User: What is the target, and where does the binder sit on it?

Reply: The target is a bacterial DUF5678 domain-containing protein. The site combines a long loop near its N-terminus, a surface of helices and strands, and a loop near its C-terminus. Every structure and outcome discussed here is computed rather than measured.

User: The target sequence is: MTQLTPKQPPRRGRIFPERTLSPEELARRKAEDEAFDQRCWAIFERVRPELIQEHYGWYVGVEPDSGDYFIDADRMQAHKKVLEKYPNTDHFVYCLNETGTTGRI

The series of variants starts from this 84-residue minibinder: SGYFFYELMKVAMNPKATKKDVKAVLKKNPDKIPSQEARDALEDVRDALPYDIPAKKLVKLVFKILAKYGKKRFAFENLNWLNQ

A model of the two together, with the target as the first chain:
């Protein structure tokens, strides 16, 4: 019975707040996230034709509040370039290709 | 969402990172989880896994859950990058 002692795996602290978000709050947050994604995608679509021929397969970090974008051959560096100029706002990173991604879903 | 994904990828690439570091990023960003189903799945995966699971493996599971429950191709993109 020693493995059933008080040393059983302790209840772990919850990752998310104990208060369950209402369906309405979850729907609102989902809508906000989708709107953010759409704003970022619009910037990517605008700049992709200008960049893709010389930088195919590179990554584009887009910051939607400013409309700025940053490119790098390395995905992590594209993220980093955005954060260097805009440390307190969010962004998104796309691949410079026909889909904006590098893999199949 | 780029900040959120970047922070998870940083943890995944850090060989000294632990499950606790992954949890910390998730706790700071509860609004980045797209649905109650995704939140429940993340809690279940955390509870089902050993305390010593490598952080990189846990981050990969997080991205799989996010891709499944609505964080779309972008979560899948980060998962694919980690697998290169």
């Amino acid at each position: 019975m020693t493995q059933l002692t008080p040393k059983q795996p302790p209840r772990r602290g919850r990752i998310f707040p104990e208060r369950t978000l209402s369906p309405e709050e979850l729907a609102r947050r989902k809508a906000e996230d989708e709107a953010f994604d759409q704003r970022c995608w619009a910037i990517f679509e605008r700049v992709r034709p200008e960049l893709i021929q010389e930088h195919y397969g590179w990554y584009v970090g887009v910051e939607p509040d400013s409309g700025d974008y940053f490119i790098d051959a390395d995905r992590m560096q594209a993220h980093k370039k955005v954060l260097e100029k805009y440390p307190n706002t969010d962004h998104f990173v796309y691949c410079l290709n026909e889909t904006g991604t590098t893999g199949r879903i | 969402s780029g900040y959120f994904f970047y922070e998870l990828m940083k943890v995944a690439m850090n060989p000294k990172a632990t499950k606790k570091d992954v949890k910390a990023v998730l706790k700071k960003n509860p609004d980045k989880i797209p649905s109650q189903e995704a939140r429940d799945a993340l809690e279940d995966v955390r509870d089902a896994l050993p305390y010593d699971i490598p952080a990189k493996k846990l981050v990969k599971l997080v991205f799989k859950i996010l891709a499944k429950y609505g964080k779309k191709r972008f979560a899948f993109e980060n998962l694919n990058w980690l697998n290169q």

Would glutamate in place of Asn80 hurt the binder's grip?

Reply: No, predicted binding holds steady. Asn80, in binder helix 5, only grazes target Gly103 and Arg104, and glutamate grazes just Gly103. The new charge finds no partner, and the starting design remains the current lead.

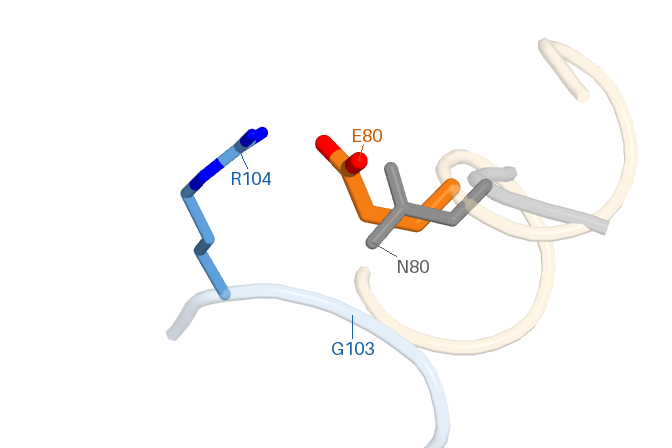
Glutamate (orange) in place of binder Asn80 (gray), with target Gly103 and Arg104 in blue. Each close-up shows one of several predicted models, with close polar atoms joined by dashes; a bond that most other predictions lack is treated as absent in the text.

User: With valine in place of Tyr3, does the binder hold more tightly than the current lead?

Reply: Yes, it is predicted to. Both residues hydrogen-bond to target Asp90 through the backbone of binder helix 1, but valine also packs against Asp90, suggesting that a compact side chain fits better. This edit is carried forward.

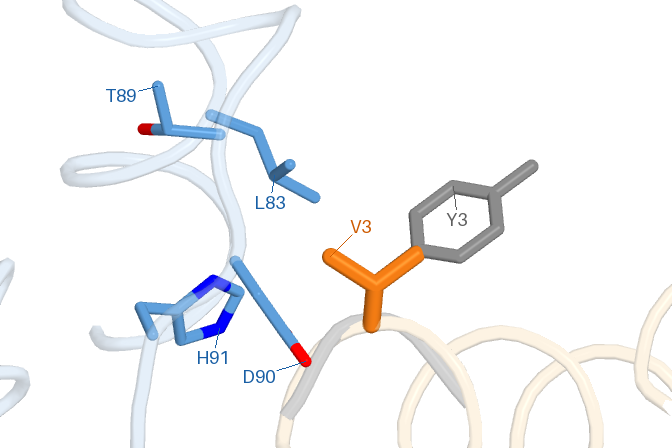
Valine in place of Tyr3, with target Leu83, Thr89, Asp90 and His91.

User: Predict the consequence of serine in place of Tyr6.

Reply: Probably much weaker engagement. Tyr6 extends from helix 1 across target Met76, His79, Lys80 and Leu83. Serine is presumably too small to cover that patch, though the variant has no reliable pose to inspect.

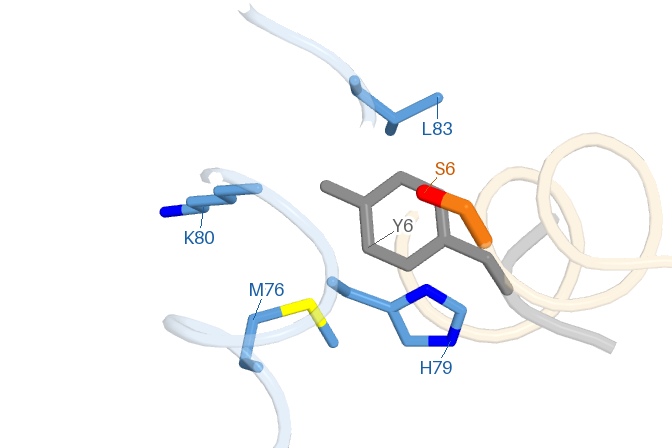
Serine in place of Tyr6, with target Met76, His79, Lys80 and Leu83.

User: Does glutamine in place of Ser35 reduce affinity?

Reply: Yes, predicted affinity falls sharply, and the binder cannot be placed with confidence. Ser35, in a binder loop, only brushes target Leu26, so its contacts do not explain the loss.

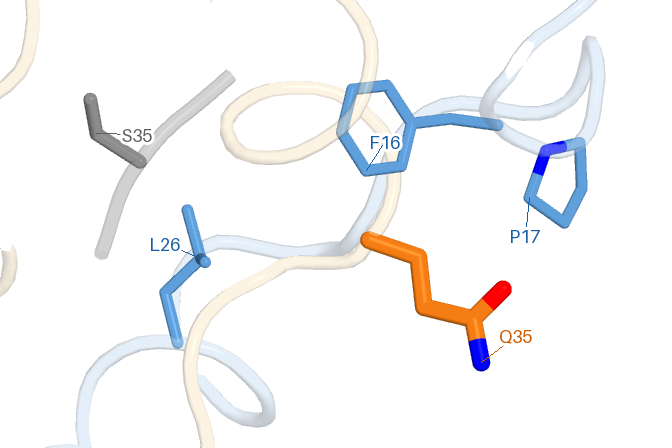
Glutamine in place of Ser35, overlaid on the earlier pose, with target Phe16, Pro17 and Leu26.

User: Would you expect lysine in place of binder Leu26 to destabilise the complex?

Reply: Yes, severe destabilisation is expected, with no dependable bound arrangement. This helix 2 leucine rests against target Ile15, and lysine would put a charge into that greasy contact, a plausible cause.

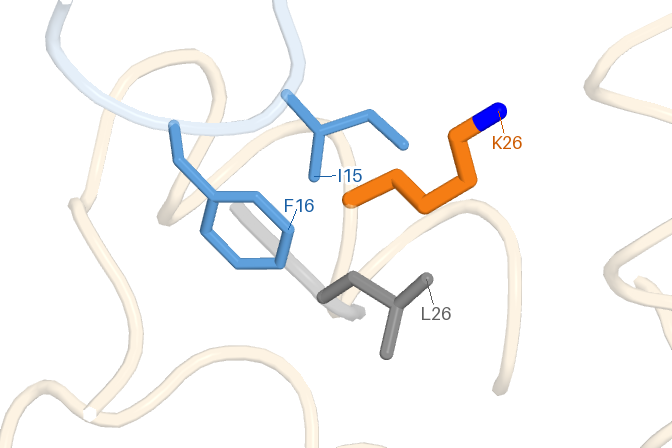
Lysine in place of binder Leu26, overlaid on the earlier pose, with target Ile15 and Phe16.

User: Does lysine in place of Arg39 leave binding unchanged?

Reply: Yes, essentially unchanged in the prediction. Arg39, in helix 3, touches target Phe16 and Leu21 but lies near the similarly charged target Arg29. Lysine keeps only the Phe16 contact, so lost packing may offset reduced repulsion. The current lead stays.

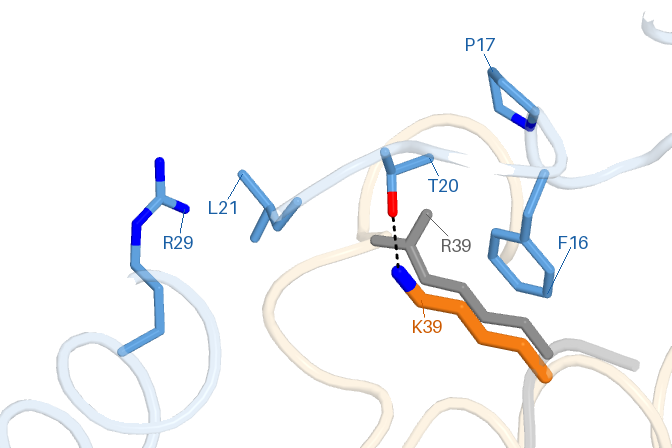
Lysine in place of Arg39, with target Phe16, Leu21 and Arg29.

User: Would glutamate in place of Phe74 hurt the binder's grip?

Reply: No, it is predicted to improve it greatly. Both side chains, in helix 5, lie against target Phe92, and glutamate also comes near target Asp37, normally an unfavorable pairing. These contacts do not explain the gain. The edit joins Val3 in the current lead.

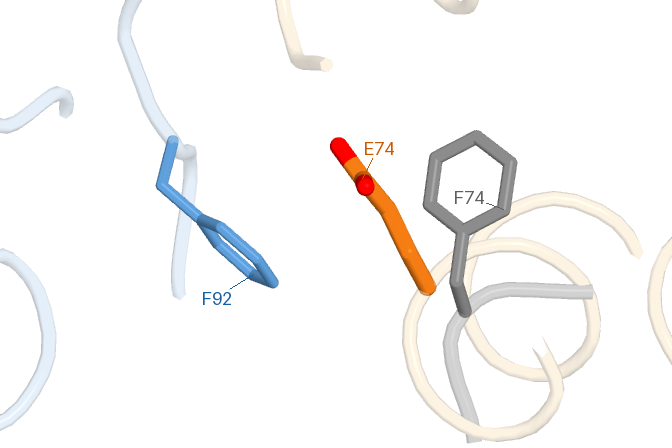
Glutamate in place of Phe74, with target Phe92.

User: Does aspartate in place of Ile33 make binding tighter?

Reply: No, predicted binding is far looser, and no convincing pose emerges. Ile33, in a binder loop, leans on target Phe16, whose ring is probably a poor neighbor for a short, charged side chain.

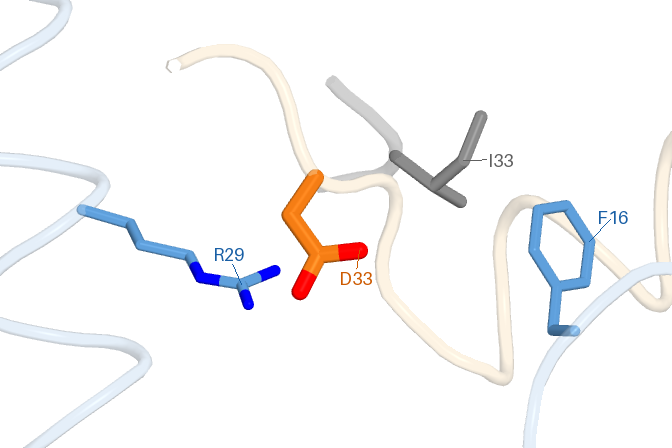
Aspartate in place of Ile33, overlaid on the earlier pose, with target Phe16 and Arg29.

User: What do you predict for glutamine in place of Glu43?

Reply: Probably weaker engagement. From helix 3, Glu43 packs along target Arg14, Ile15 and Phe16, forms a salt bridge with the first, and hydrogen-bonds to the backbone of the other two. Glutamine retains only the Arg14 packing and the Ile15 bond. A carboxylate, with its charge and two acceptor oxygens, seems better suited to this loop.

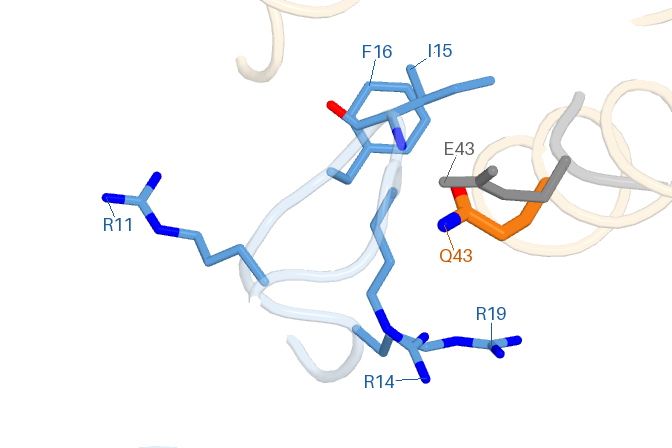
Glutamine in place of Glu43, with target Arg14, Ile15 and Phe16.

User: Does leucine in place of Gln36 reduce affinity?

Reply: No, computed affinity seems steady. Gln36, in helix 3, skims target Arg19, Thr20 and Leu21, while leucine settles against target Arg19 and Leu26. The added packing brings no clear benefit, so the edit is not kept.

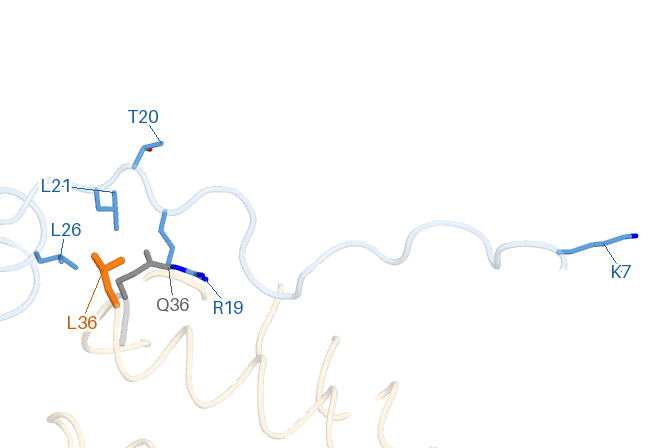
Leucine in place of Gln36, with target Arg19, Thr20, Leu21 and Leu26.

User: Would you expect histidine in place of Arg73 to destabilise the complex?

Reply: Yes, the modelled complex is less stable. Arg73, in helix 5, touches target Trp41 and hydrogen-bonds to the backbone of target Thr99. Histidine trades both for contact with target Ile105, probably because it lacks arginine's reach.

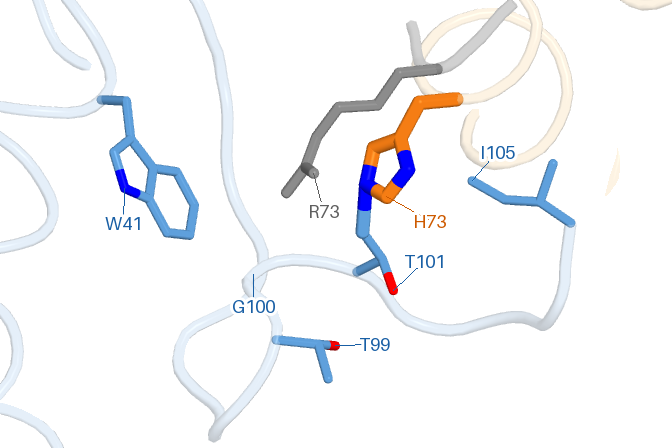
Histidine in place of Arg73, with target Trp41, Thr99 and Ile105.

User: Does phenylalanine in place of Arg73 leave binding unchanged?

Reply: No, predicted binding drops steeply. Phenylalanine loses the same contacts and scarcely reaches target Phe92. Together with the previous round, this suggests that a ring cannot replace a long, positively charged hydrogen-bond donor here.

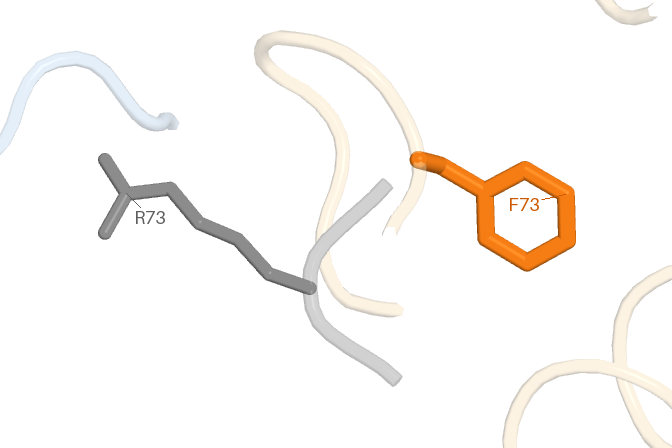
Phenylalanine in place of Arg73, with the old binder overlaid on the new pose.

User: Would valine in place of Tyr6 hurt the binder's grip?

Reply: Yes, it is expected to weaken it greatly. Valine still meets target His79 and Leu83 but loses tyrosine's contacts with Met76 and Lys80. Since serine also fares badly, this patch appears to need a large side chain, and hydrophobicity alone seems insufficient.

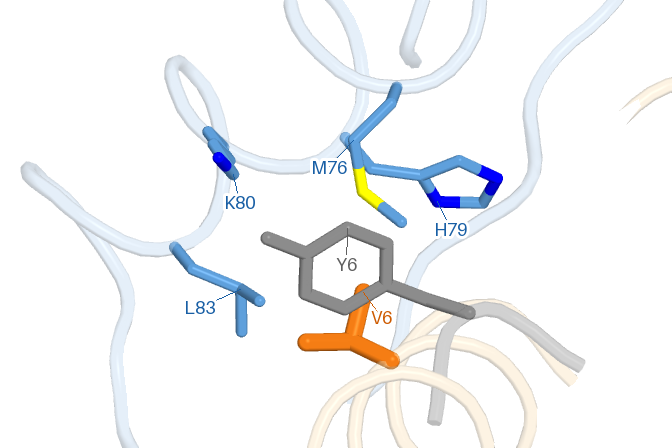
Valine in place of Tyr6, with target Met76, His79, Lys80 and Leu83.

User: With aspartate in place of Glu77, does the binder hold more tightly than the current lead?

Reply: Yes, more tightly in the prediction. At this helix 5 position, both acids form a salt bridge with target Arg75, touch Thr101, and hydrogen-bond to the side chain and backbone of Thr102. Aspartate gives up packing against Arg75 and Thr102, but may hold the polar network with less flexibility to lose. The edit is carried forward.

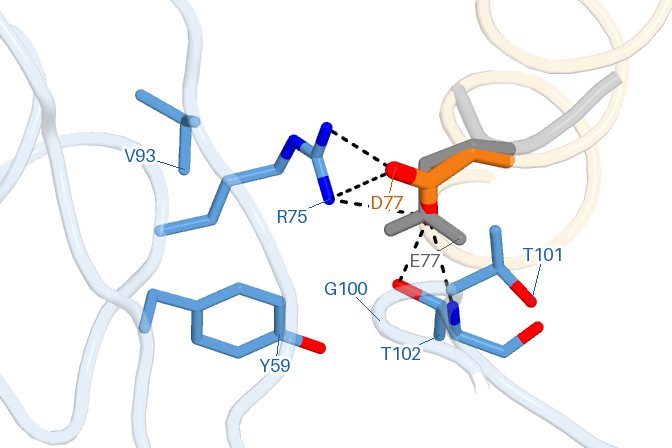
Aspartate in place of Glu77, with target Arg75, Thr101 and Thr102.

User: Predict the consequence of isoleucine in place of Arg39.

Reply: Probably no change in engagement. Isoleucine preserves the packing against target Phe16 and Leu21 and removes the positive charge near target Arg29. As with lysine, the Phe16 contact survives, which may be enough here. The current lead keeps arginine.

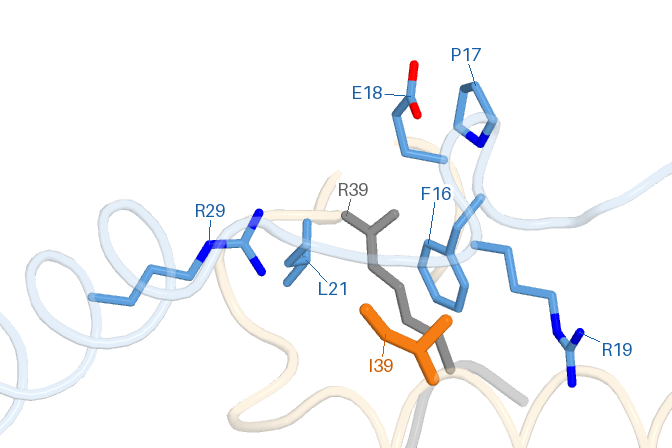
Isoleucine in place of Arg39, with target Phe16, Leu21 and Arg29.

User: Does valine in place of Arg46 reduce affinity?

Reply: Yes, predicted affinity decreases a great deal. Arg46, in helix 3, touches target Ile15 and hydrogen-bonds to the backbone of target Gly13. Valine keeps only the packing, and elsewhere binder Arg73 loses its bond to target Thr99. Both lost bonds may contribute.

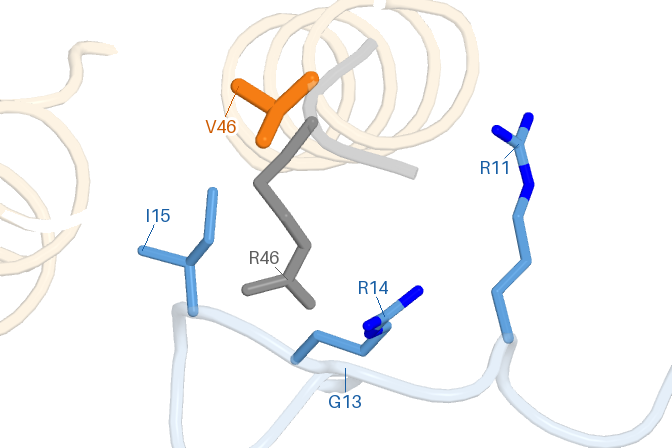
Valine in place of Arg46, with target Gly13, Arg14 and Ile15.

User: Would you expect valine in place of Ile33 to destabilise the complex?

Reply: No, modelled stability stays about the same. Valine rests on target Phe16 as isoleucine does. Set beside the aspartate round, this suggests that nonpolar character matters more than exact size. The current lead is unchanged.

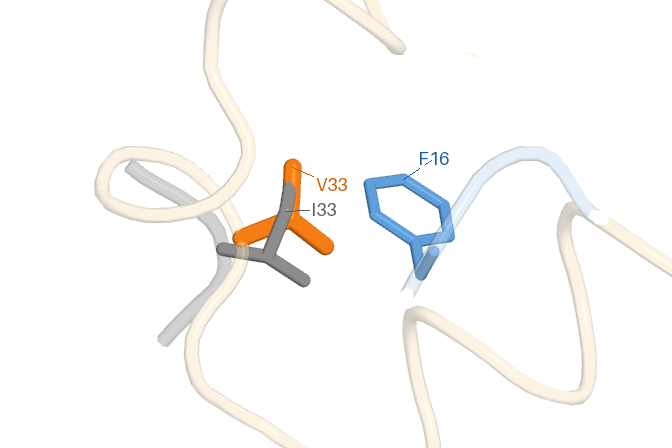
Valine in place of Ile33, with target Phe16.

User: Which design comes out best overall?

Reply: The one with valine in place of Tyr3, glutamate in place of Phe74 and aspartate in place of Glu77. It is predicted to bind far better than the start, with a confidently modelled interface.

Its sequence is: SGVFFYELMKVAMNPKATKKDVKAVLKKNPDKIPSQEARDALEDVRDALPYDIPAKKLVKLVFKILAKYGKKREAFDNLNWLNQ

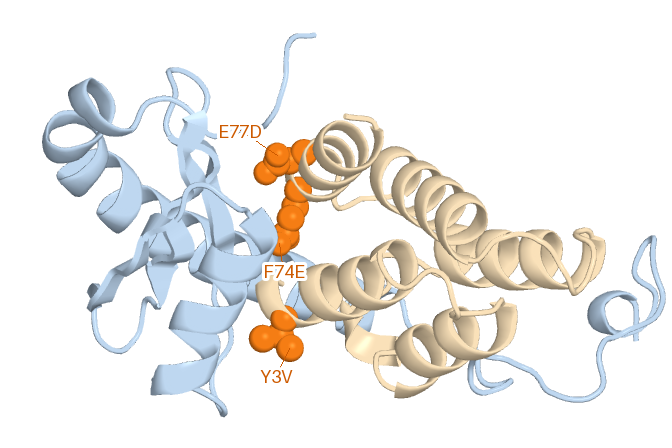
The final complex, with the target pale blue, the binder pale orange and the side chains that differ from the start as orange spheres.

User: What does this target want from a binder?

Reply: Along the target's N-terminal loop, the predictions favor nonpolar side chains at binder positions 26 and 33 against target Ile15 and Phe16, with binder Glu43 and Arg46 hydrogen-bonding to the loop's backbone. In binder helix 1, they favor a large residue such as Tyr6 spanning target Met76 to Leu83, and compact Val3 beside target Asp90. In helix 5, they favor Arg73 reaching target Thr99, Asp77 linking target Arg75 and Thr102, and glutamate over phenylalanine at 74, for unclear reasons.

Binder positions 36, 39 and 80 tolerate the replacements tried. The predictions argue against lysine at 26, aspartate at 33, small residues at 6, glutamine at 35 or 43, valine at 46 and rings at 73.